An arginine on one of the target's strands stands out at this site, with a binder loop running along it and further arginines nearby. The target is an HNH nuclease domain-containing protein from Mycobacteriaceae, and the binder is a 63-residue minibinder.

Target sequence: MLGDSMITEGGRTHRGSRPLPLRVDPVEHADEIVRFQRRIVVGPLDTDCHVWSGGLSDDGYGVFRITRGGVRHVVRTSRYALALSLNGSVLEPHIHALHECDNPICVRITSAEDFVRGSGVHLVGGDRRDNMRRMARMRRGGGRRAILTRDAGAVSRAERSRALRAAVVDGWDAELVAAALLGAGQPTLW

Starting binder: QAAELEKFLQDPENRKAFIKYFLKLKGIEVPENYDEFDTDDLEQFSEEEVLEGWEKFKEEYLQ

The predicted pose of the binder on its target:
Amino acid sequence: MLGDSMITEGGRTHRGSRPLPLRVDPVEHADEIVRFQRRIVVGPLDTDCHVWSGGLSDDGYGVFRITRGGVRHVVRTSRYALALSLNGSVLEPHIHALHECDNPICVRITSAEDFVRGSGVHLVGGDRRDNMRRMARMRRGGGRRAILTRDAGAVSRAERSRALRAAVVDGWDAELVAAALLGAGQPTLW
Amino acid sequence: QAAELEKFLQDPENRKAFIKYFLKLKGIEVPENYDEFDTDDLEQFSEEEVLEGWEKFKEEYLQ
């Protein structure tokens, strides 16, 4: 949704649309939150992604349907997860949910502690990432893993996301998950 | 019948028609630029609610 690569709409579906302010309140939206959470599959390792098993956009991101003010919206699952983590505060439109794990259907929010350690880094709010990167550089040698090459395009990303969703929809299959996460970047020689 | 509805919803145009009708029955506005209807739109409702809507849809549109 946000950023040029997420807005390259070559097979685009309607999703979190324009970045509207999003508030997810633990009391008011309790049923909605349960509906969101039941589609999340958590891996067995403390560094694993939390993988969305529900609907996907044509460009390979998770989508979730909500109603606000009597109107239906489609939002990115990463944005919903970030808003949920704010415990009733509004997620402003300019704050982006960034996939530091390079998994478009991950919904795992990264704690400040994990981000500083550089271990188990998944979703990070855009403004928070800049602050944590500044702190990590001052810490010495704690550079974060670089974002690898961009995907070849939305079709390639969508294929990877569908493979990953299939790997978890009936329970976390670690071999299939590993294959799905490596397939787009797998060196041919190995 | 749940099986009947499931078969009907396999076609994208049928899916759009029913879901748009059902959301309107529930007082939920669907914006003009909402162009991809999915069975996930029905997820928040009970099976009984959806099937009741299906019977009304058939009566109004398929009779």

All structures and changes in binding described here come from computation, not experiment. The central arginine is the target's Arg72. It shares the strands with Arg65, Thr67 and Val71, while Arg35, Arg38 and Arg39 lie on a helix. Each trial alters the template, meaning the best design so far.

## Trial 1: L23Y

Leu23, in the binder's second helix, only grazes the target's Arg72. With L23Y, predicted binding is improved, and this design becomes the template.

The tyrosine lies against Arg72, probably because an aromatic ring offers the arginine a broad, flat surface. The binder's Ile28 and Val30 gain contact with the target's Val71 and Arg72, respectively, and the backbone of binder Glu36 now hydrogen-bonds to Arg72. Binder residues Tyr34, Asp41 and Gln44 lose hydrogen bonds to the strand arginines.

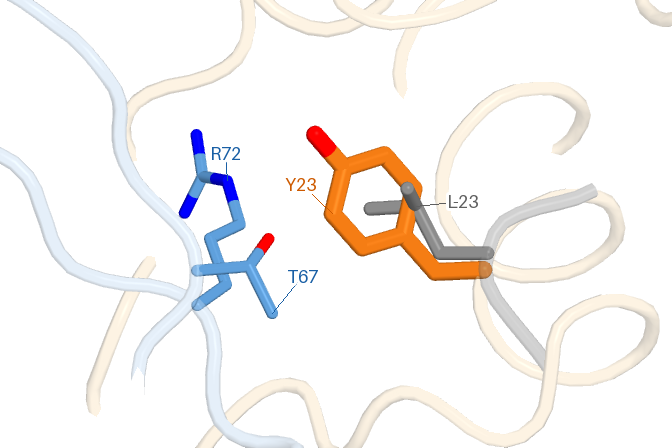
L23Y beside the target's Thr67 and Arg72, with the old side chain gray, the new one orange and target residues blue. Here and below, any dashes link polar atoms that lie close in one sampled model; a bond that most other predictions lack is treated as absent in the text.

## Trial 2: Q44E

The binder's Gln44, just past the third helix, rests against the target's Arg35 and hydrogen-bonds to its Thr67. Q44E is predicted to weaken binding greatly.

The glutamate forms salt bridges with Arg35 and Arg72, and the binder's Tyr23 and Tyr34 gain hydrogen bonds. However, the Thr67 bond goes, binder Ile28 leaves Val71 and Arg72, and binder Val30 leaves Arg72. In this setting, the lost packing may outweigh the new charge pairs.

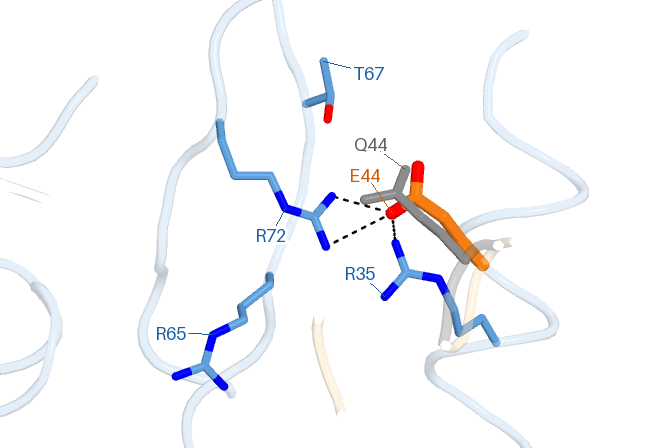
Q44E with the target's Arg35, Arg65, Thr67 and Arg72.

## Trial 3: E29P

E29P changes a binder loop residue that touches the target's Val71 and makes backbone-to-backbone hydrogen bonds with Gly70 and Arg72. Predicted binding is sharply reduced, and no reliable complex emerges. Proline lacks a backbone NH and restricts the chain, which likely disrupts this pairing.

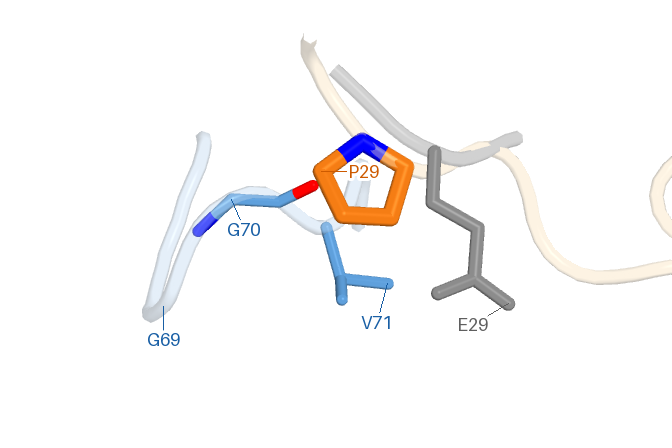
E29P overlaid on the template's pose near the target's Gly69, Gly70 and Val71.

## Trial 4: Q44P

Q44P replaces the binder glutamine that contacts the target's Arg35 and Thr67. It is predicted to weaken binding severely, leaving the binder's placement uncertain. Proline has no polar side chain to offer either residue and may distort the end of the helix.

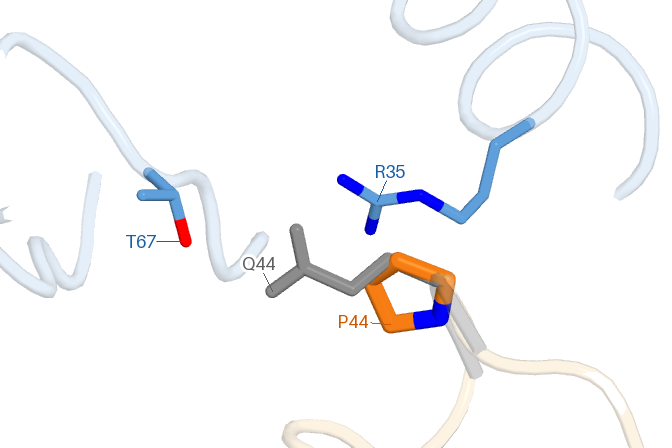
Q44P overlaid on the template's pose beside the target's Arg35 and Thr67.

## Trial 5: Y23V

Y23V puts a short, branched side chain in place of the binder ring lying against the target's Arg72. Predicted binding is greatly reduced, with no dependable docking. Valine is probably too short to reach the arginine, and it suits a helix less well than leucine or tyrosine.

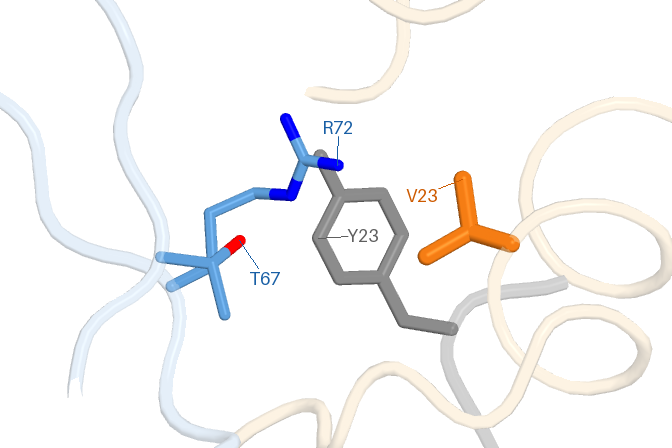
Y23V near the target's Thr67 and Arg72.

## Trial 6: E36Q, D38E, E43A and Q44V

In the template, Glu36 bonds through its backbone to the target's Arg72, Asp38 brushes Arg65, Glu43 forms a salt bridge with Arg39, and Gln44 contacts Arg35 and Thr67. Together, E36Q, D38E, E43A and Q44V are predicted to weaken binding drastically.

The complex cannot be modelled with confidence. Removing negative charge opposite so many arginines is a plausible cause, but no single change can be blamed.

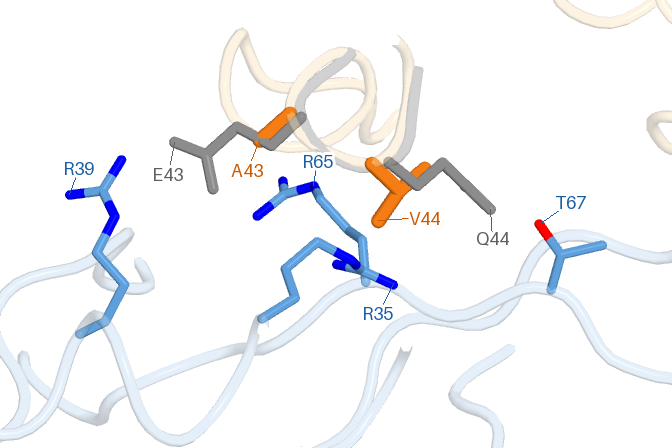
Q44V and E43A overlaid on the template's pose with the target's Arg35, Arg39, Arg65 and Thr67.

## Trial 7: D41Y

Asp41, in the binder's third helix, sits against the target's Arg65 and forms salt bridges with it and Arg72. With D41Y, predicted binding is much reduced and the binder finds no clear position. The likely cost is losing a negative charge between the arginines, perhaps compounded by the ring's bulk.

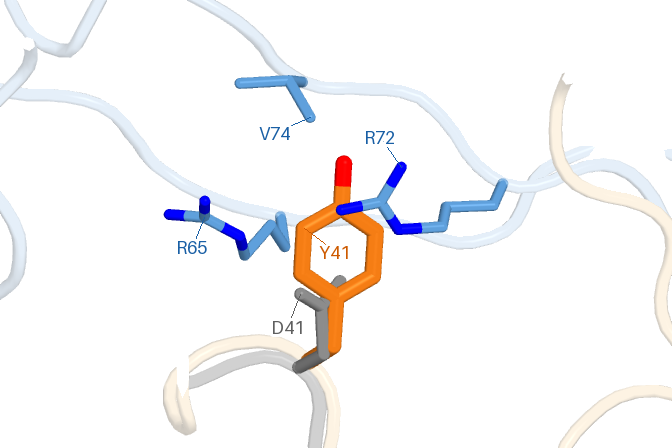
D41Y overlaid on the template's pose among the target's Arg65, Arg72 and Val74.

## Trial 8: F37Q

F37Q swaps a binder loop phenylalanine touching the target's Arg72 for a polar residue. This is predicted to weaken binding substantially and gives no trustworthy structure of the complex. A nonpolar side chain may be needed here to cover the arginine or to support the loop.

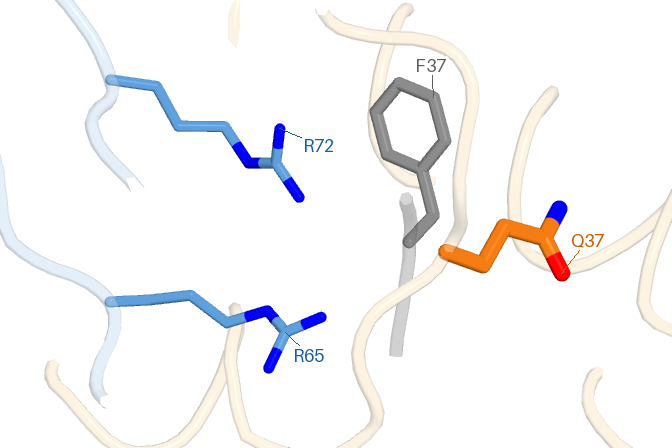
F37Q overlaid on the template's pose by the target's Arg65 and Arg72.

## Trial 9: E29L

E29L returns to the binder residue that touches the target's Val71 and pairs with the backbone of Gly70 and Arg72. Predicted binding is heavily reduced, and the docking is unresolved. Leucine could make the same backbone bonds, so the contacts do not explain the loss. The position may prefer a long side chain with a polar tip.

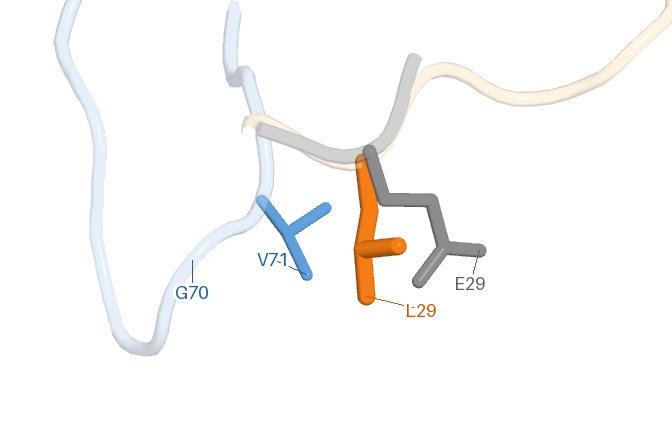
E29L overlaid on the template's pose next to the target's Gly70 and Val71.

## Trial 10: D41V

D41V exchanges the binder aspartate bridging the target's Arg65 and Arg72 for a nonpolar residue of similar size. It is predicted to weaken binding greatly, with no settled arrangement of the chains. Since a small neutral residue fares as poorly as a large one, charge seems to matter more than bulk.

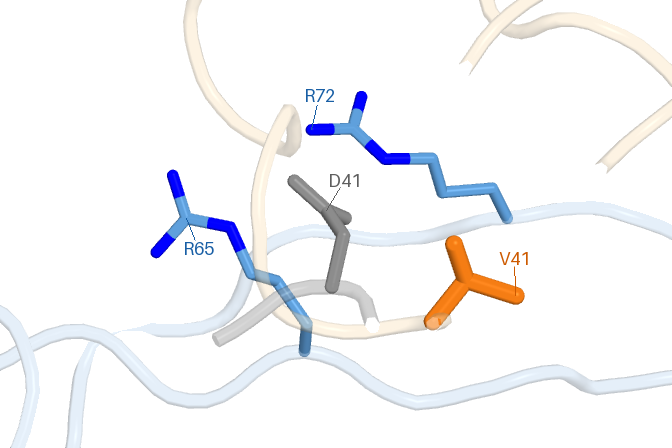
D41V overlaid on the template's pose with the target's Arg65 and Arg72.

## Trial 11: Y23F

Y23F removes only the hydroxyl from the binder ring beside the target's Arg72. Predicted binding is sharply reduced, and the placement becomes unreliable. The hydroxyl may help orient the ring, but it makes no steady hydrogen bond to the target in the template, and the starting leucine docks without one. The size of the loss is unexplained.

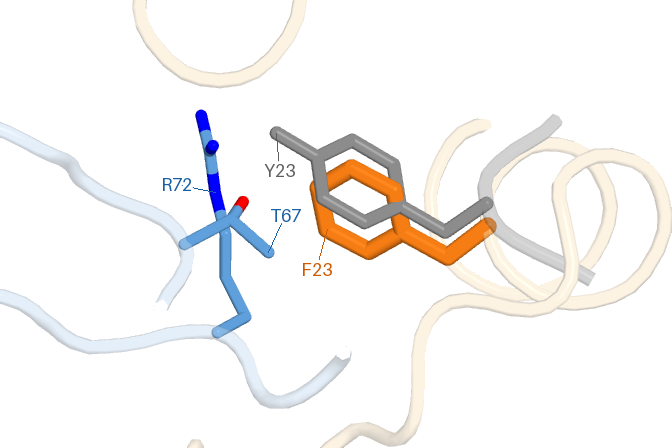
Y23F beside the target's Thr67 and Arg72.

## Trial 12: E43K

Glu43, in the binder's third helix, forms a salt bridge with the target's Arg39. After E43K, predicted binding is far weaker and no convincing complex forms. Lysine presumably turns attraction into repulsion along the target's arginine-rich helix.

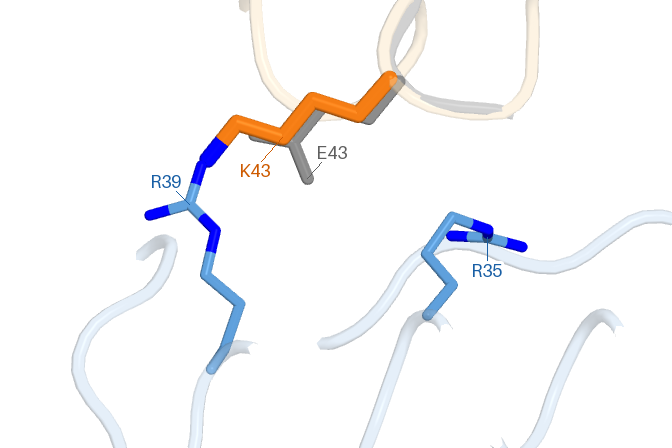
E43K overlaid on the template's pose facing the target's Arg35 and Arg39.

## Trial 13: Y23L, E29K, Y34D and F37L

The template's Tyr23 and Phe37 both touch the target's Arg72, Glu29 pairs with the target backbone and touches Val71, and Tyr34 rests on Thr13. With Y23L, E29K, Y34D and F37L combined, predicted binding is reduced, though the binder still docks.

Lys29 keeps the backbone bonds and Leu37 keeps contact with Arg72, while Leu23 only skims it and Asp34 has no lasting partner. Binder Asp40 gains a salt bridge to Arg65, but Val71 loses contact with binder positions 28 and 29. Thinner packing may explain the decline, although the changes cannot be separated.

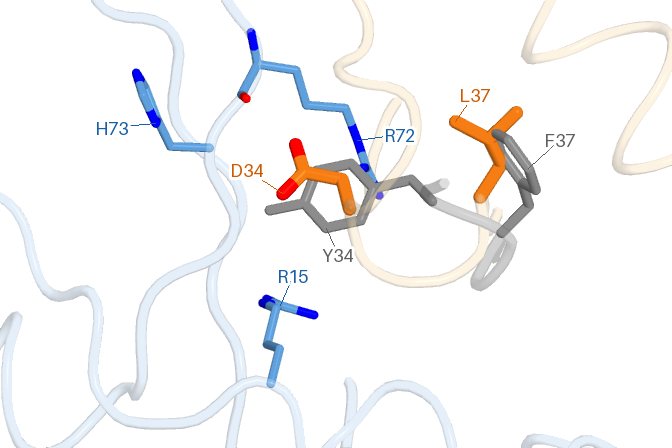
Y34D and F37L, with the old binder overlaid on the new pose, near the target's Arg15, Arg72 and His73.

## Trial 14: Y34H, E36N, D41A and Q44N

In the template, Tyr34 touches the target's Thr13, the Glu36 backbone bonds to Arg72, Asp41 bridges Arg65 and Arg72, and Gln44 meets Arg35 and Thr67. The combination of Y34H, E36N, D41A and Q44N is predicted to weaken binding severely.

No credible binding mode remains. Losing the Asp41 charge could be enough, judging by the single changes there, but the others may contribute.

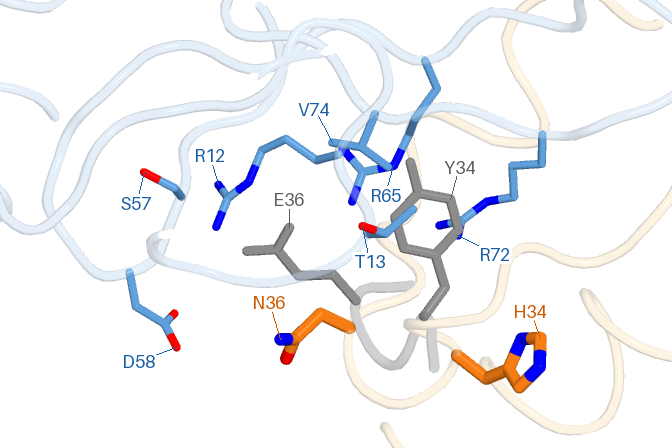
Y34H and E36N overlaid on the template's pose with target residues including Thr13, Asp58, Arg65 and Arg72.

## Trial 15: Y34F

Y34F takes the hydroxyl off the binder loop tyrosine that touches the target's Thr13. Predicted binding is greatly reduced, and the binder's position is left in doubt. The contacts offer no clear reason, though a wholly nonpolar ring may sit poorly in this loop.

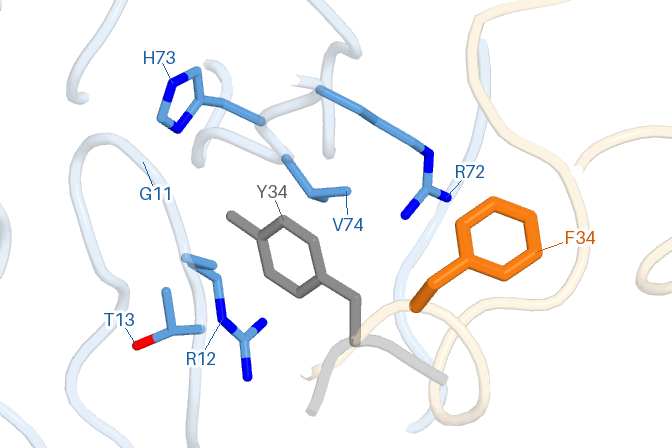
Y34F overlaid on the template's pose with target residues including Arg12, Thr13, Arg72 and Val74.

## Trial 16: D38N

D38N neutralizes a binder loop aspartate that makes only glancing contact with the target's Arg65. It is predicted to weaken binding by a wide margin, without yielding a reliable complex. So faint a contact cannot account for this. The charge may attract the arginines from a distance or stabilize the start of the binder's third helix.

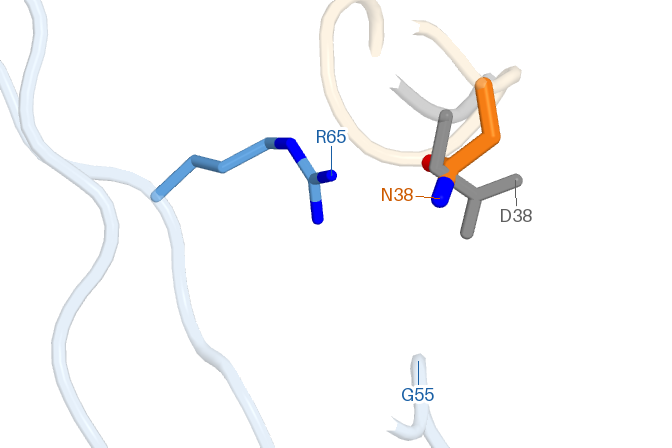
D38N near the target's Gly55 and Arg65.

## Trial 17: D41R

D41R reverses the charge of the binder residue paired with the target's Arg65 and Arg72. Predicted binding is drastically reduced, and the docking is again uncertain. The new arginine probably repels its former partners, consistent with a need for negative charge here.

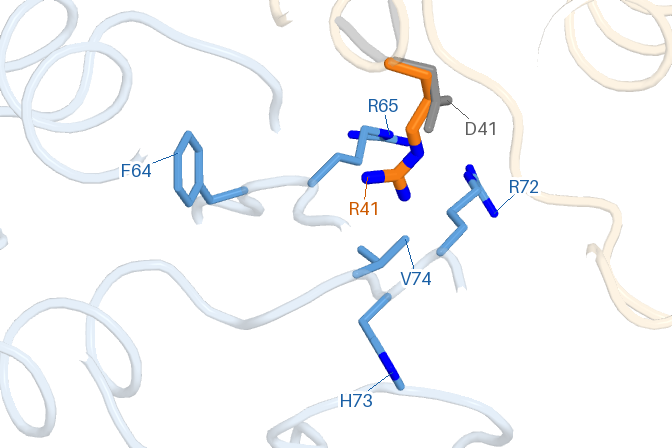
D41R overlaid on the template's pose with target residues including Arg65, Arg72 and Val74.

## Trial 18: E32D, N33T, Y34N and Q44E

The template's Glu32 has no stable contact with the target, Asn33 brushes its Thr13, Tyr34 lies against Thr13, and Gln44 meets Arg35 and Thr67. Together, E32D, N33T, Y34N and Q44E are predicted to strengthen binding greatly, and the design becomes the template.

The binder shifts on the target. Thr33 hydrogen-bonds to Arg65, Asn34 lightly touches Asp58, and Asp32 stays free. Glu44 forms salt bridges with Arg35 and Arg72. Binder Asp35 settles against Ser57 and Val63, and Tyr23 gains a hydrogen bond to Arg72. Binder residues Glu36 and Phe37 give up their Arg72 contacts, and Asp40 loses its bond to Gly55.

Q44E alone greatly weakens predicted binding in trial 2, so its effect appears to depend on its surroundings. The altered loop may allow a pose that accommodates both the salt bridges and the nearby packing, but no individual change can take the credit.

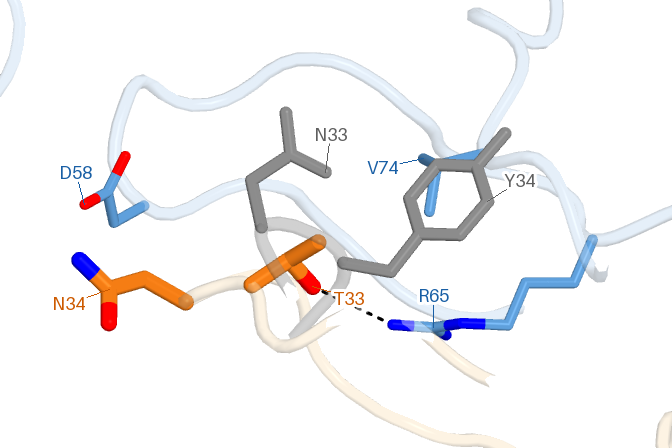
Y34N and N33T, with the old binder overlaid on the new pose, beside the target's Asp58, Arg65 and Val74.

## What the target wants

The best design comes from trial 18 and carries L23Y, E32D, N33T, Y34N and Q44E. Its interface is modelled with confidence, and its predicted binding is much improved over the start.

Final binder: QAAELEKFLQDPENRKAFIKYFYKLKGIEVPDTNDEFDTDDLEEFSEEEVLEGWEKFKEEYLQ

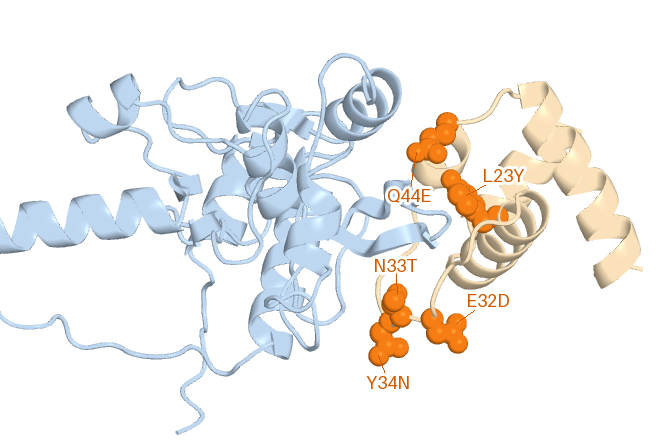
The final complex, with the target pale blue, the binder pale orange and side chains that differ from the start as orange spheres.

The predictions favor a binder that surrounds the target's Arg72, using tyrosine at position 23, nonpolar contact from Val30, and acids at 41 and 44. Alongside, binder Ile28 and Pro31 cover the target's Val71, while position 29 pairs backbone to backbone with Gly70 and Arg72. Glutamate and lysine both support that pairing in the models.

The target's Arg65 is met by the binder's Thr33, Phe37 and Asp41 and by the backbone of residues 35 and 36. Elsewhere, the predictions favor negative charge: binder Glu36 pairs with Arg165, and Asp38, Asp40, Glu43 and Glu44 line up opposite Arg35, Arg38 and Arg39. Glutamate at 44 is favored only together with the changes at 32 to 34.

The predictions argue against neutralizing binder positions 38 or 41, placing positive charge at 41 or 43, and introducing proline at 29 or 44. They also disfavor leucine at 29, glutamine at 37, valine at 23, and even the modest step from tyrosine to phenylalanine at 23 or 34.